The target is a C-type lysozyme inhibitor domain-containing protein from Betaproteobacteria, possibly a single domain of it.

Target sequence: MKKTVLSLLAFALAACASVPEGMQKETPMNRVHYRCASGEQIEVRYFPLQGVAVLVREGRTLELQQQVSASGFWYSNGPTSLRGKGQQLTLEIGRMVPIQCEASDD

Starting antibody Fv, numbered sequentially along each chain: VH: QVKLVESGGGVVQPGRSLRLSCEASGFTFSYYAMHWVRQAPGKGLEWVAVIFDGSSNKYYADSVKGRFTISRDNSKNTVFMQMDSLRAEDTAVYYCHRFYYGPTEVEDYWGQGTLVTVSS VL: DIQMTQSPSTLSASVGDRVTITCRASQFISNYLAWYQQKPGKAPKLLIYKASTLQSGVPSRFSGSGSETHFTLTISSLQPDDVATYYCQELKDDPFTFGQGTKVEIK

Here is the predicted structure of the unmutated complex.
Amino acid sequence: MKKTVLSLLAFALAACASVPEGMQKETPMNRVHYRCASGEQIEVRYFPLQGVAVLVREGRTLELQQQVSASGFWYSNGPTSLRGKGQQLTLEIGRMVPIQCEASDD
Amino acid sequence: QVKLVESGGGVVQPGRSLRLSCEASGFTFSYYAMHWVRQAPGKGLEWVAVIFDGSSNKYYADSVKGRFTISRDNSKNTVFMQMDSLRAEDTAVYYCHRFYYGPTEVEDYWGQGTLVTVSS
Amino acid sequence: DIQMTQSPSTLSASVGDRVTITCRASQFISNYLAWYQQKPGKAPKLLIYKASTLQSGVPSRFSGSGSETHFTLTISSLQPDDVATYYCQELKDDPFTFGQGTKVEIK
Repeated sequence: MKKTVLSLLAFALAACASVPEGMQKETPMNRVHYRCASGEQIEVRYFPLQGVAVLVREGRTLELQQQVSASGFWYSNGPTSLRGKGQQLTLEIGRMVPIQCEASDD
Repeated sequence: QVKLVESGGGVVQPGRSLRLSCEASGFTFSYYAMHWVRQAPGKGLEWVAVIFDGSSNKYYADSVKGRFTISRDNSKNTVFMQMDSLRAEDTAVYYCHRFYYGPTEVEDYWGQGTLVTVSS
Repeated sequence: DIQMTQSPSTLSASVGDRVTITCRASQFISNYLAWYQQKPGKAPKLLIYKASTLQSGVPSRFSGSGSETHFTLTISSLQPDDVATYYCQELKDDPFTFGQGTKVEIK
């Protein structure tokens, strides 16, 4: 049994030559597009092995770290949080009213 | 590969205590809530407890509240359940469980279970 | 707490039969519903989540449907390997509640 605490750089560099089952040559990334109740569309890039999400919003990127949650997901850098389960996402920015979003196929 | 291994089960008399352990490997343990689920012989599954971050962020089924205490040690990748004031109805196989409903994936992992028998 | 009620408690059918198991939630849970298979002496295995999405590696003869409070698990053609107990679980609110189970047997 291997304990895999994978850092982005260590796995990308150390493991590129051979990829057993579940290993990858590149940092895996899952891109999800969301449609929000505000009318805004956003993109989030999830890096599950690194516990990182990158929010792409208004032409800018923001790196968020995975937080412990019950059965859903939570990423935050303090002022900005993404919380959800499956296709549902709540975007929280500072003291602003939370923005409800849903994954789209677009 | 994700692996969950429970231990600490056994036969005890009513009113006594046991401590269960679940050792995890194959994932970043500190990122995930951990659950205990039990199954009495010949019966269905019953959720028992969850722990998030080890402090006050713990929740219990009403049937065990006040008698069971869930805890974790992230440096040892281990979740525990202290079971006090055991009753006959606590007799069950106890499973360690990790469930994650993520933005692009669902992960469901169970240990093999450890048997607790509470009998006179 | 949300209560989950399954029916039937036991189901006996022949190889090749279509079987259907139902699960009802005491409250609205949208599509936050999972189905598990458990064979004797083994831990449960996730089959379906989001009410209708098959977990990777689950045979396509399994399907789930429903939303809100009424859900079904269907096995389109029962195989010997499908002899097991099946559980639904709500994933809406803590504590996550299981149905009482449905035992599927072959005649």

All structures and effects on binding come from computational prediction, and none is measured.

## Mutant 1: VH Y101L

The VH Y101L mutant is predicted to bind far worse than the starting design, the first incumbent. In CDR-H3, VH Tyr101 forms a backbone hydrogen bond with target Ser71 and lies against target Lys85 and Gly86. Leucine retains that backbone but offers no flat aromatic surface. The mutant cannot be placed reliably on the target, so the cause is uncertain.

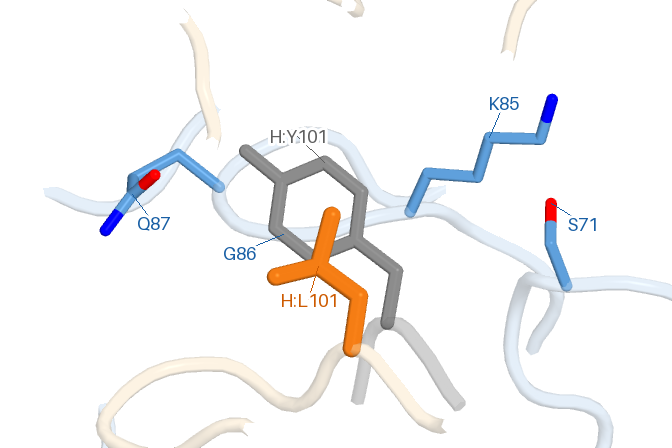
VH Y101L overlaid on the incumbent's pose, with the old side chain gray, the new one orange, and target Ser71, Lys85, Gly86 and Gln87 blue. Dashes in these pictures mark polar contacts in a single prediction; a bond that most other predictions lack is treated as absent in the text.

## Mutant 2: VH P103T

The VH P103T mutant's affinity probably sinks far below the incumbent's. VH Pro103, in CDR-H3, rests against target Tyr46 and Phe73, whereas threonine yields no dependable binding geometry. Proline likely suits this site because its nonpolar ring complements aromatic faces while stiffening the loop.

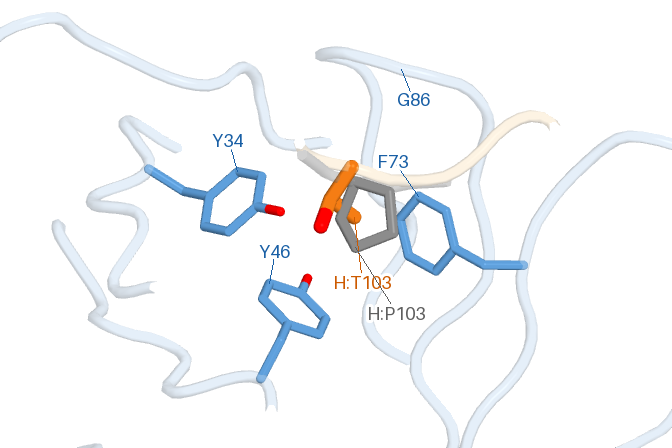
VH P103T overlaid on the incumbent's pose, with target Tyr34, Tyr46, Phe73 and Gly86.

## Mutant 3: VH Y31F, Y100G and G102H

With VH Y31F, Y100G and G102H in place, binding is expected to decrease sharply, and the complex is poorly defined. In the incumbent, VH Tyr31 (CDR-H1) contacts target Gly51 and Gln66, VH Tyr100 meets target Phe73, and VH Gly102 makes a backbone hydrogen bond with target Gly86. Removing an aromatic contact or crowding that bond could be responsible, but the effects cannot be separated.

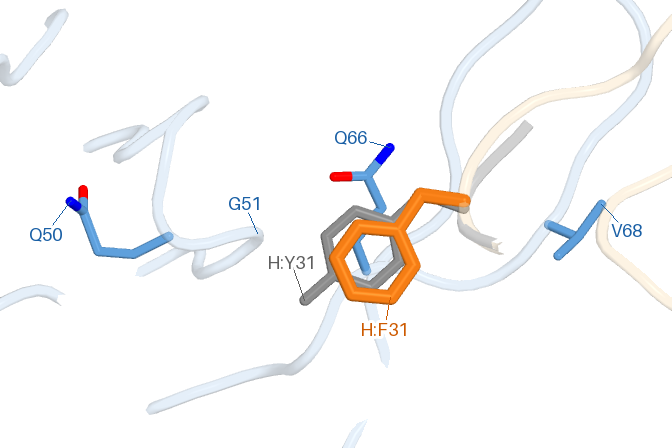
VH Y31F overlaid on the incumbent's pose, with target Gln50, Gly51, Gln66 and Val68.

## Mutant 4: VL L91Y

If tested, VL L91Y is expected to come out ahead of the incumbent. This CDR-L3 position donates or accepts a backbone hydrogen bond with target Lys85 both before and after the mutation. The larger ring may fill space near target Ser71, although no new contact explains the gain. The mutant becomes the incumbent.

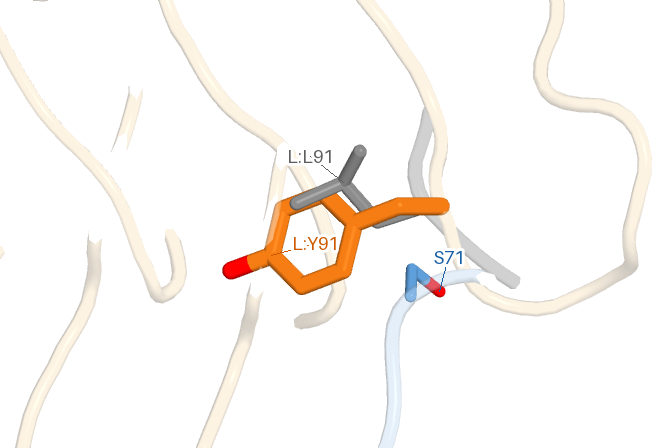
VL L91Y with target Ser71.

## Mutant 5: VH Y101L with VL Tyr91 present

With VH Y101L added to the new incumbent, predicted binding weakens greatly. VH Leu101 preserves the backbone hydrogen bond with target Ser71 and the contacts with target Lys85 and Gly86, and it adds a backbone bond to the latter. These contacts do not account for the loss, and the mutation is dropped.

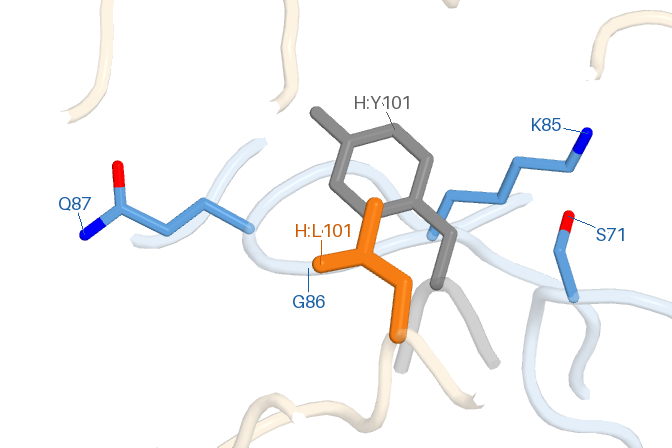
VH Y101L with target Ser71, Lys85, Gly86 and Gln87.

## Mutant 6: VH Y31F, Y32F, F52L and Y101L

Making VH Y31F, Y32F, F52L and Y101L together raises predicted binding. VH Phe31 loses tyrosine's hydrogen bond to the target Gln50 backbone but still covers target Gln50, Gly51 and Gln66. VH Phe32 remains peripheral. VH Leu52 (CDR-H2) keeps the contacts with target Val68, Ser69 and Ala70, a largely nonpolar stretch suited to leucine. VH Leu101 retains target Ser71 and Lys85 but loses Gly86.

Target Ala70 gains a backbone hydrogen bond from VH His35 and a contact with VL Phe96, suggesting a closer fit around its loop. No single mutation can be credited, and the cost of VH Y101L evidently depends on context. All four enter the incumbent.

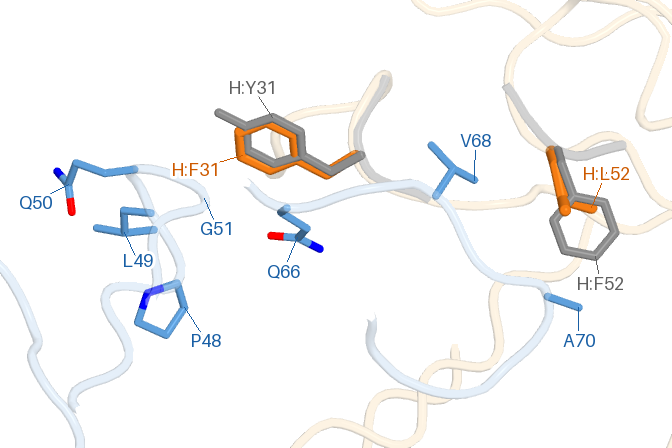
VH Y31F and F52L with target residues including Gln50, Gly51, Gln66, Val68 and Ala70.

## Mutant 7: VH F32W, L52W and D53E with VL Y32E

The mutant combining VH F32W, L52W and D53E with VL Y32E is predicted to bind far worse, with no reliable docking arrangement. VH Leu52 and Asp53 adjoin target Val68, and VH Phe32 grazes it, so three larger side chains may crowd this loop. VL Y32E also removes a CDR-L1 ring that lies against target Lys85 and hydrogen-bonds to target Gln88. Either change could contribute.

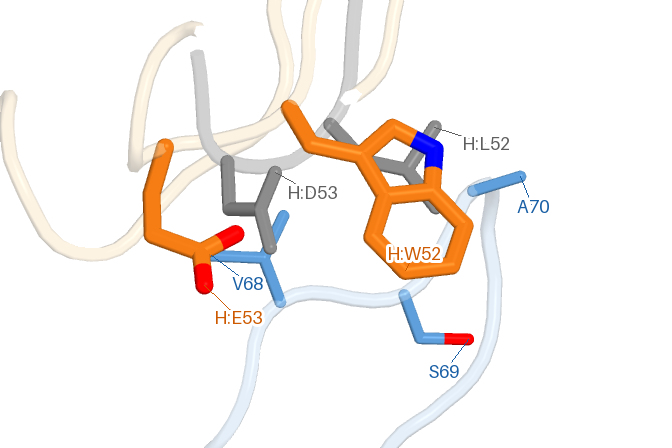
VH L52W and D53E overlaid on the incumbent's pose, with target Val68, Ser69 and Ala70.

## Mutant 8: VH T28F, F32I and P103L with VL K50T

With VH T28F, F32I and P103L plus VL K50T, affinity probably falls far below the incumbent's. The mutant's placement is uncertain. Three of the replaced residues make only marginal contacts, whereas VH Pro103 sits against target Tyr46 and Phe73. Loss of proline is a plausible cause, consistent with VH P103T, but is not isolated here.

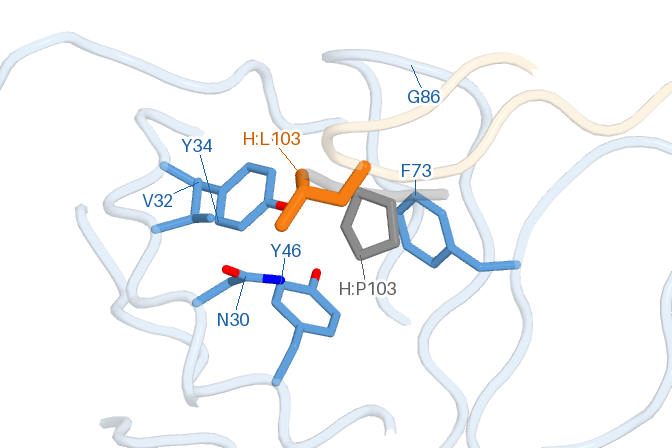
VH P103L with target residues including Tyr34, Tyr46 and Phe73.

## Mutant 9: VL D93S

After VL D93S, binding is expected to stay about level with the incumbent. Neither aspartate nor serine at this CDR-L3 position contacts the target consistently, so the charge appears dispensable. The mutation is not retained.

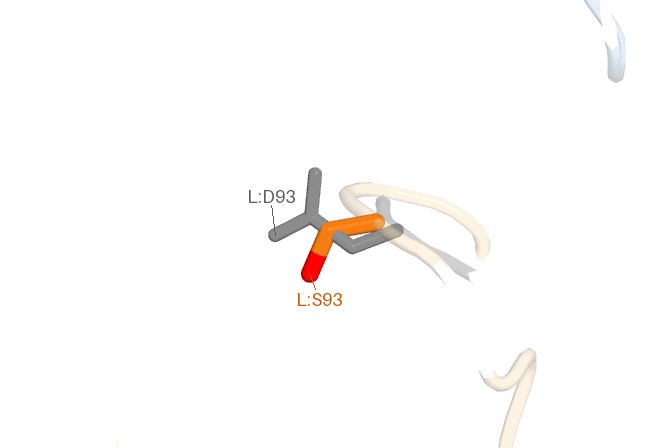
VL D93S, with no target residue close enough to draw.

## Mutant 10: VL T53N

If tested, VL T53N is expected to come out roughly even with the incumbent. Both polar side chains lack a lasting target contact at this CDR-L2 position. Nearby VL Lys50 gains a hydrogen bond to the target Lys85 backbone without evident benefit, and the incumbent stands.

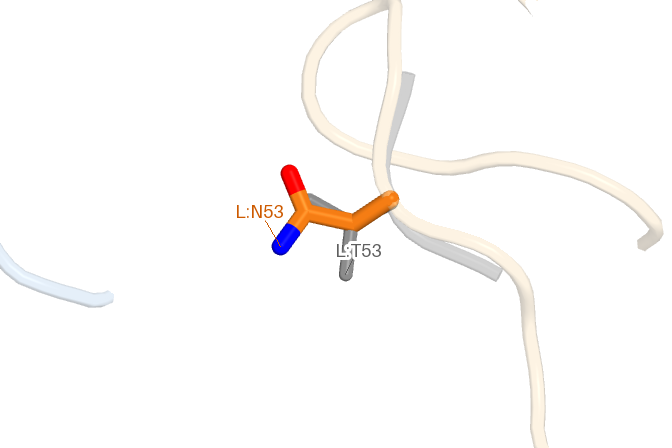
VL T53N, with no target residue close enough to draw.

## Mutant 11: VL D94F

With VL D94F, predicted binding weakens sharply. VL Asp94, in CDR-L3, only brushes target Ala70, yet phenylalanine leaves the complex without a well-defined arrangement. The ring may be too bulky beside the target loop, or aspartate may support the CDR's shape.

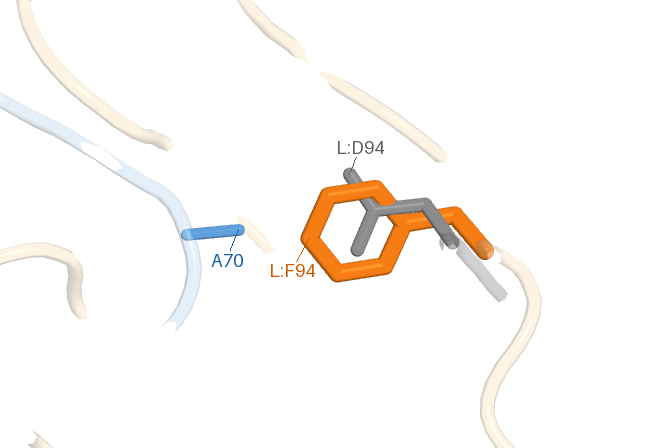
VL D94F overlaid on the incumbent's pose, with target Ala70.

## Mutant 12: VH F32T, L52F, L101I and G102R

Introducing VH F32T, L52F, L101I and G102R lowers predicted binding greatly, and no trustworthy complex emerges. VH L52F restores the starting residue, and VH Phe32 is peripheral. In CDR-H3, branching at VH 101 could disturb the backbone bond with target Ser71, while arginine at VH 102 adds bulk and charge near target Phe73 and Gly86. Individual contributions remain unresolved.

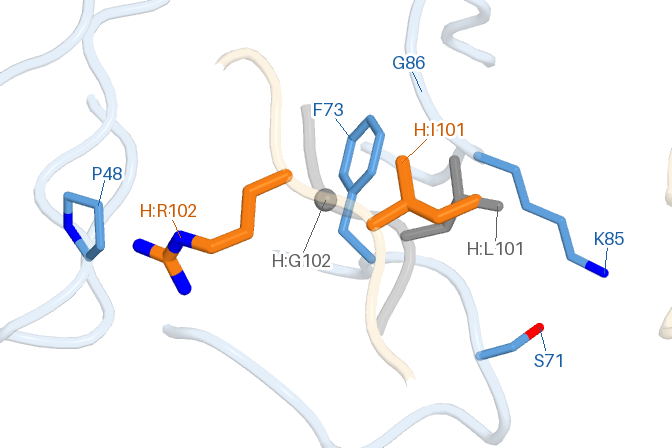
VH L101I and G102R overlaid on the incumbent's pose, with target residues including Ser71, Phe73, Lys85 and Gly86.

## Mutant 13: VH S30R with VL D93S and P95K

The mutant carrying VH S30R with VL D93S and P95K is predicted to bind better. VH Arg30, like serine, only skims target Val68. VL Ser93 now grazes target Ala70, and VL Lys95 makes no persistent contact.

The main changes involve their neighbors. VL Tyr91 gains a backbone hydrogen bond and a contact with target Ser71, and VL Asp94 replaces VL Phe96 against target Ala70. Removing proline may let CDR-L3 resettle, although only VL D93S has been examined alone, with little effect. All three mutations join the incumbent.

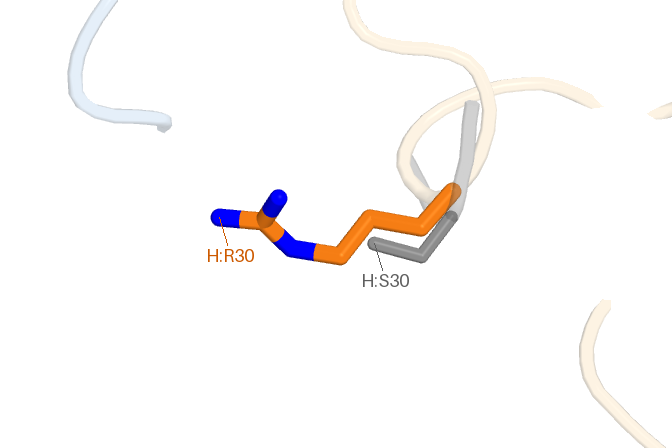
VH S30R, with no target residue close enough to draw.

## Mutant 14: VH F99L

The VH F99L mutant's affinity probably stays level with the incumbent's. VH Phe99, in CDR-H3, lies against target Ser71, which the smaller leucine scarcely reaches. VH Leu101 picks up a contact there, perhaps compensating, while VL Tyr91 loses one. VH Leu101 also loses its contact with target Gly86, and VH Gly102 its backbone bond to that residue. The mutation is not kept.

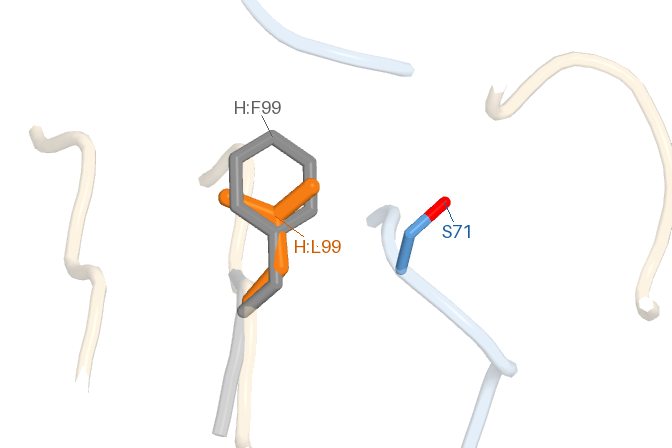
VH F99L with target Ser71.

## Mutant 15: VL K92H

With VL K92H, binding is expected to remain about the same. This CDR-L3 residue hydrogen-bonds to target Lys85 through its backbone, which probably explains why histidine serves as well. The same two CDR-H3 interactions with target Gly86 disappear, again at little apparent cost. The incumbent is unchanged.

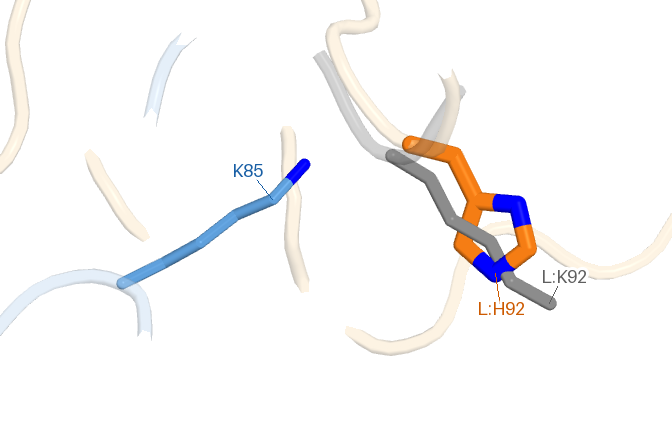
VL K92H with target Lys85.

## What the predictions favor

The best design is mutant 13, which carries VH S30R, Y31F, Y32F, F52L and Y101L with VL L91Y, D93S and P95K. Its interface is confidently modeled, and it is predicted to bind far better than the start.

Final sequence: VH: QVKLVESGGGVVQPGRSLRLSCEASGFTFRFFAMHWVRQAPGKGLEWVAVILDGSSNKYYADSVKGRFTISRDNSKNTVFMQMDSLRAEDTAVYYCHRFYLGPTEVEDYWGQGTLVTVSS VL: DIQMTQSPSTLSASVGDRVTITCRASQFISNYLAWYQQKPGKAPKLLIYKASTLQSGVPSRFSGSGSETHFTLTISSLQPDDVATYYCQEYKSDKFTFGQGTKVEIK

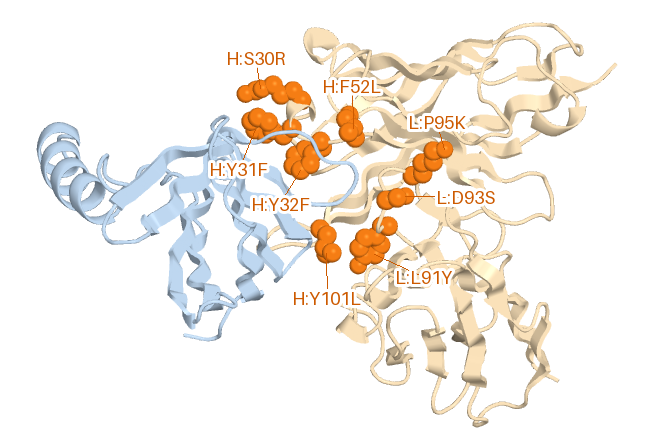
The final complex, with the target pale blue, the binder pale orange and side chains differing from the start as orange spheres.

The predictions favor a binder that encloses the target loop from Val68 to Ser71 and forms backbone hydrogen bonds to target Ser71 and Lys85 through VH 101, VL 91 and VL 92. They prefer tyrosine to leucine at VL 91, and proline at VH 103 against target Tyr46 and Phe73. The best design also keeps aromatic rings at VH 31 (on target Gln50, Gly51 and Gln66), VH 100 (on target Phe73) and VL 32 (on target Lys85). A moderate hydrophobic side chain suits VH 52, while VH His35 and Thr104 supply hydrogen bonds to target Ala70 and Asn30, respectively.

VH 99, VL 53, VL 92 and VL 93 tolerate the substitutions tried. The predictions argue against replacing VH Pro103, placing a bulky ring at VL 94, or introducing VH Leu101 without accompanying mutations. Enlarging VH Gly102 or crowding target Val68 also looks unfavorable, although that evidence comes only from combined mutations.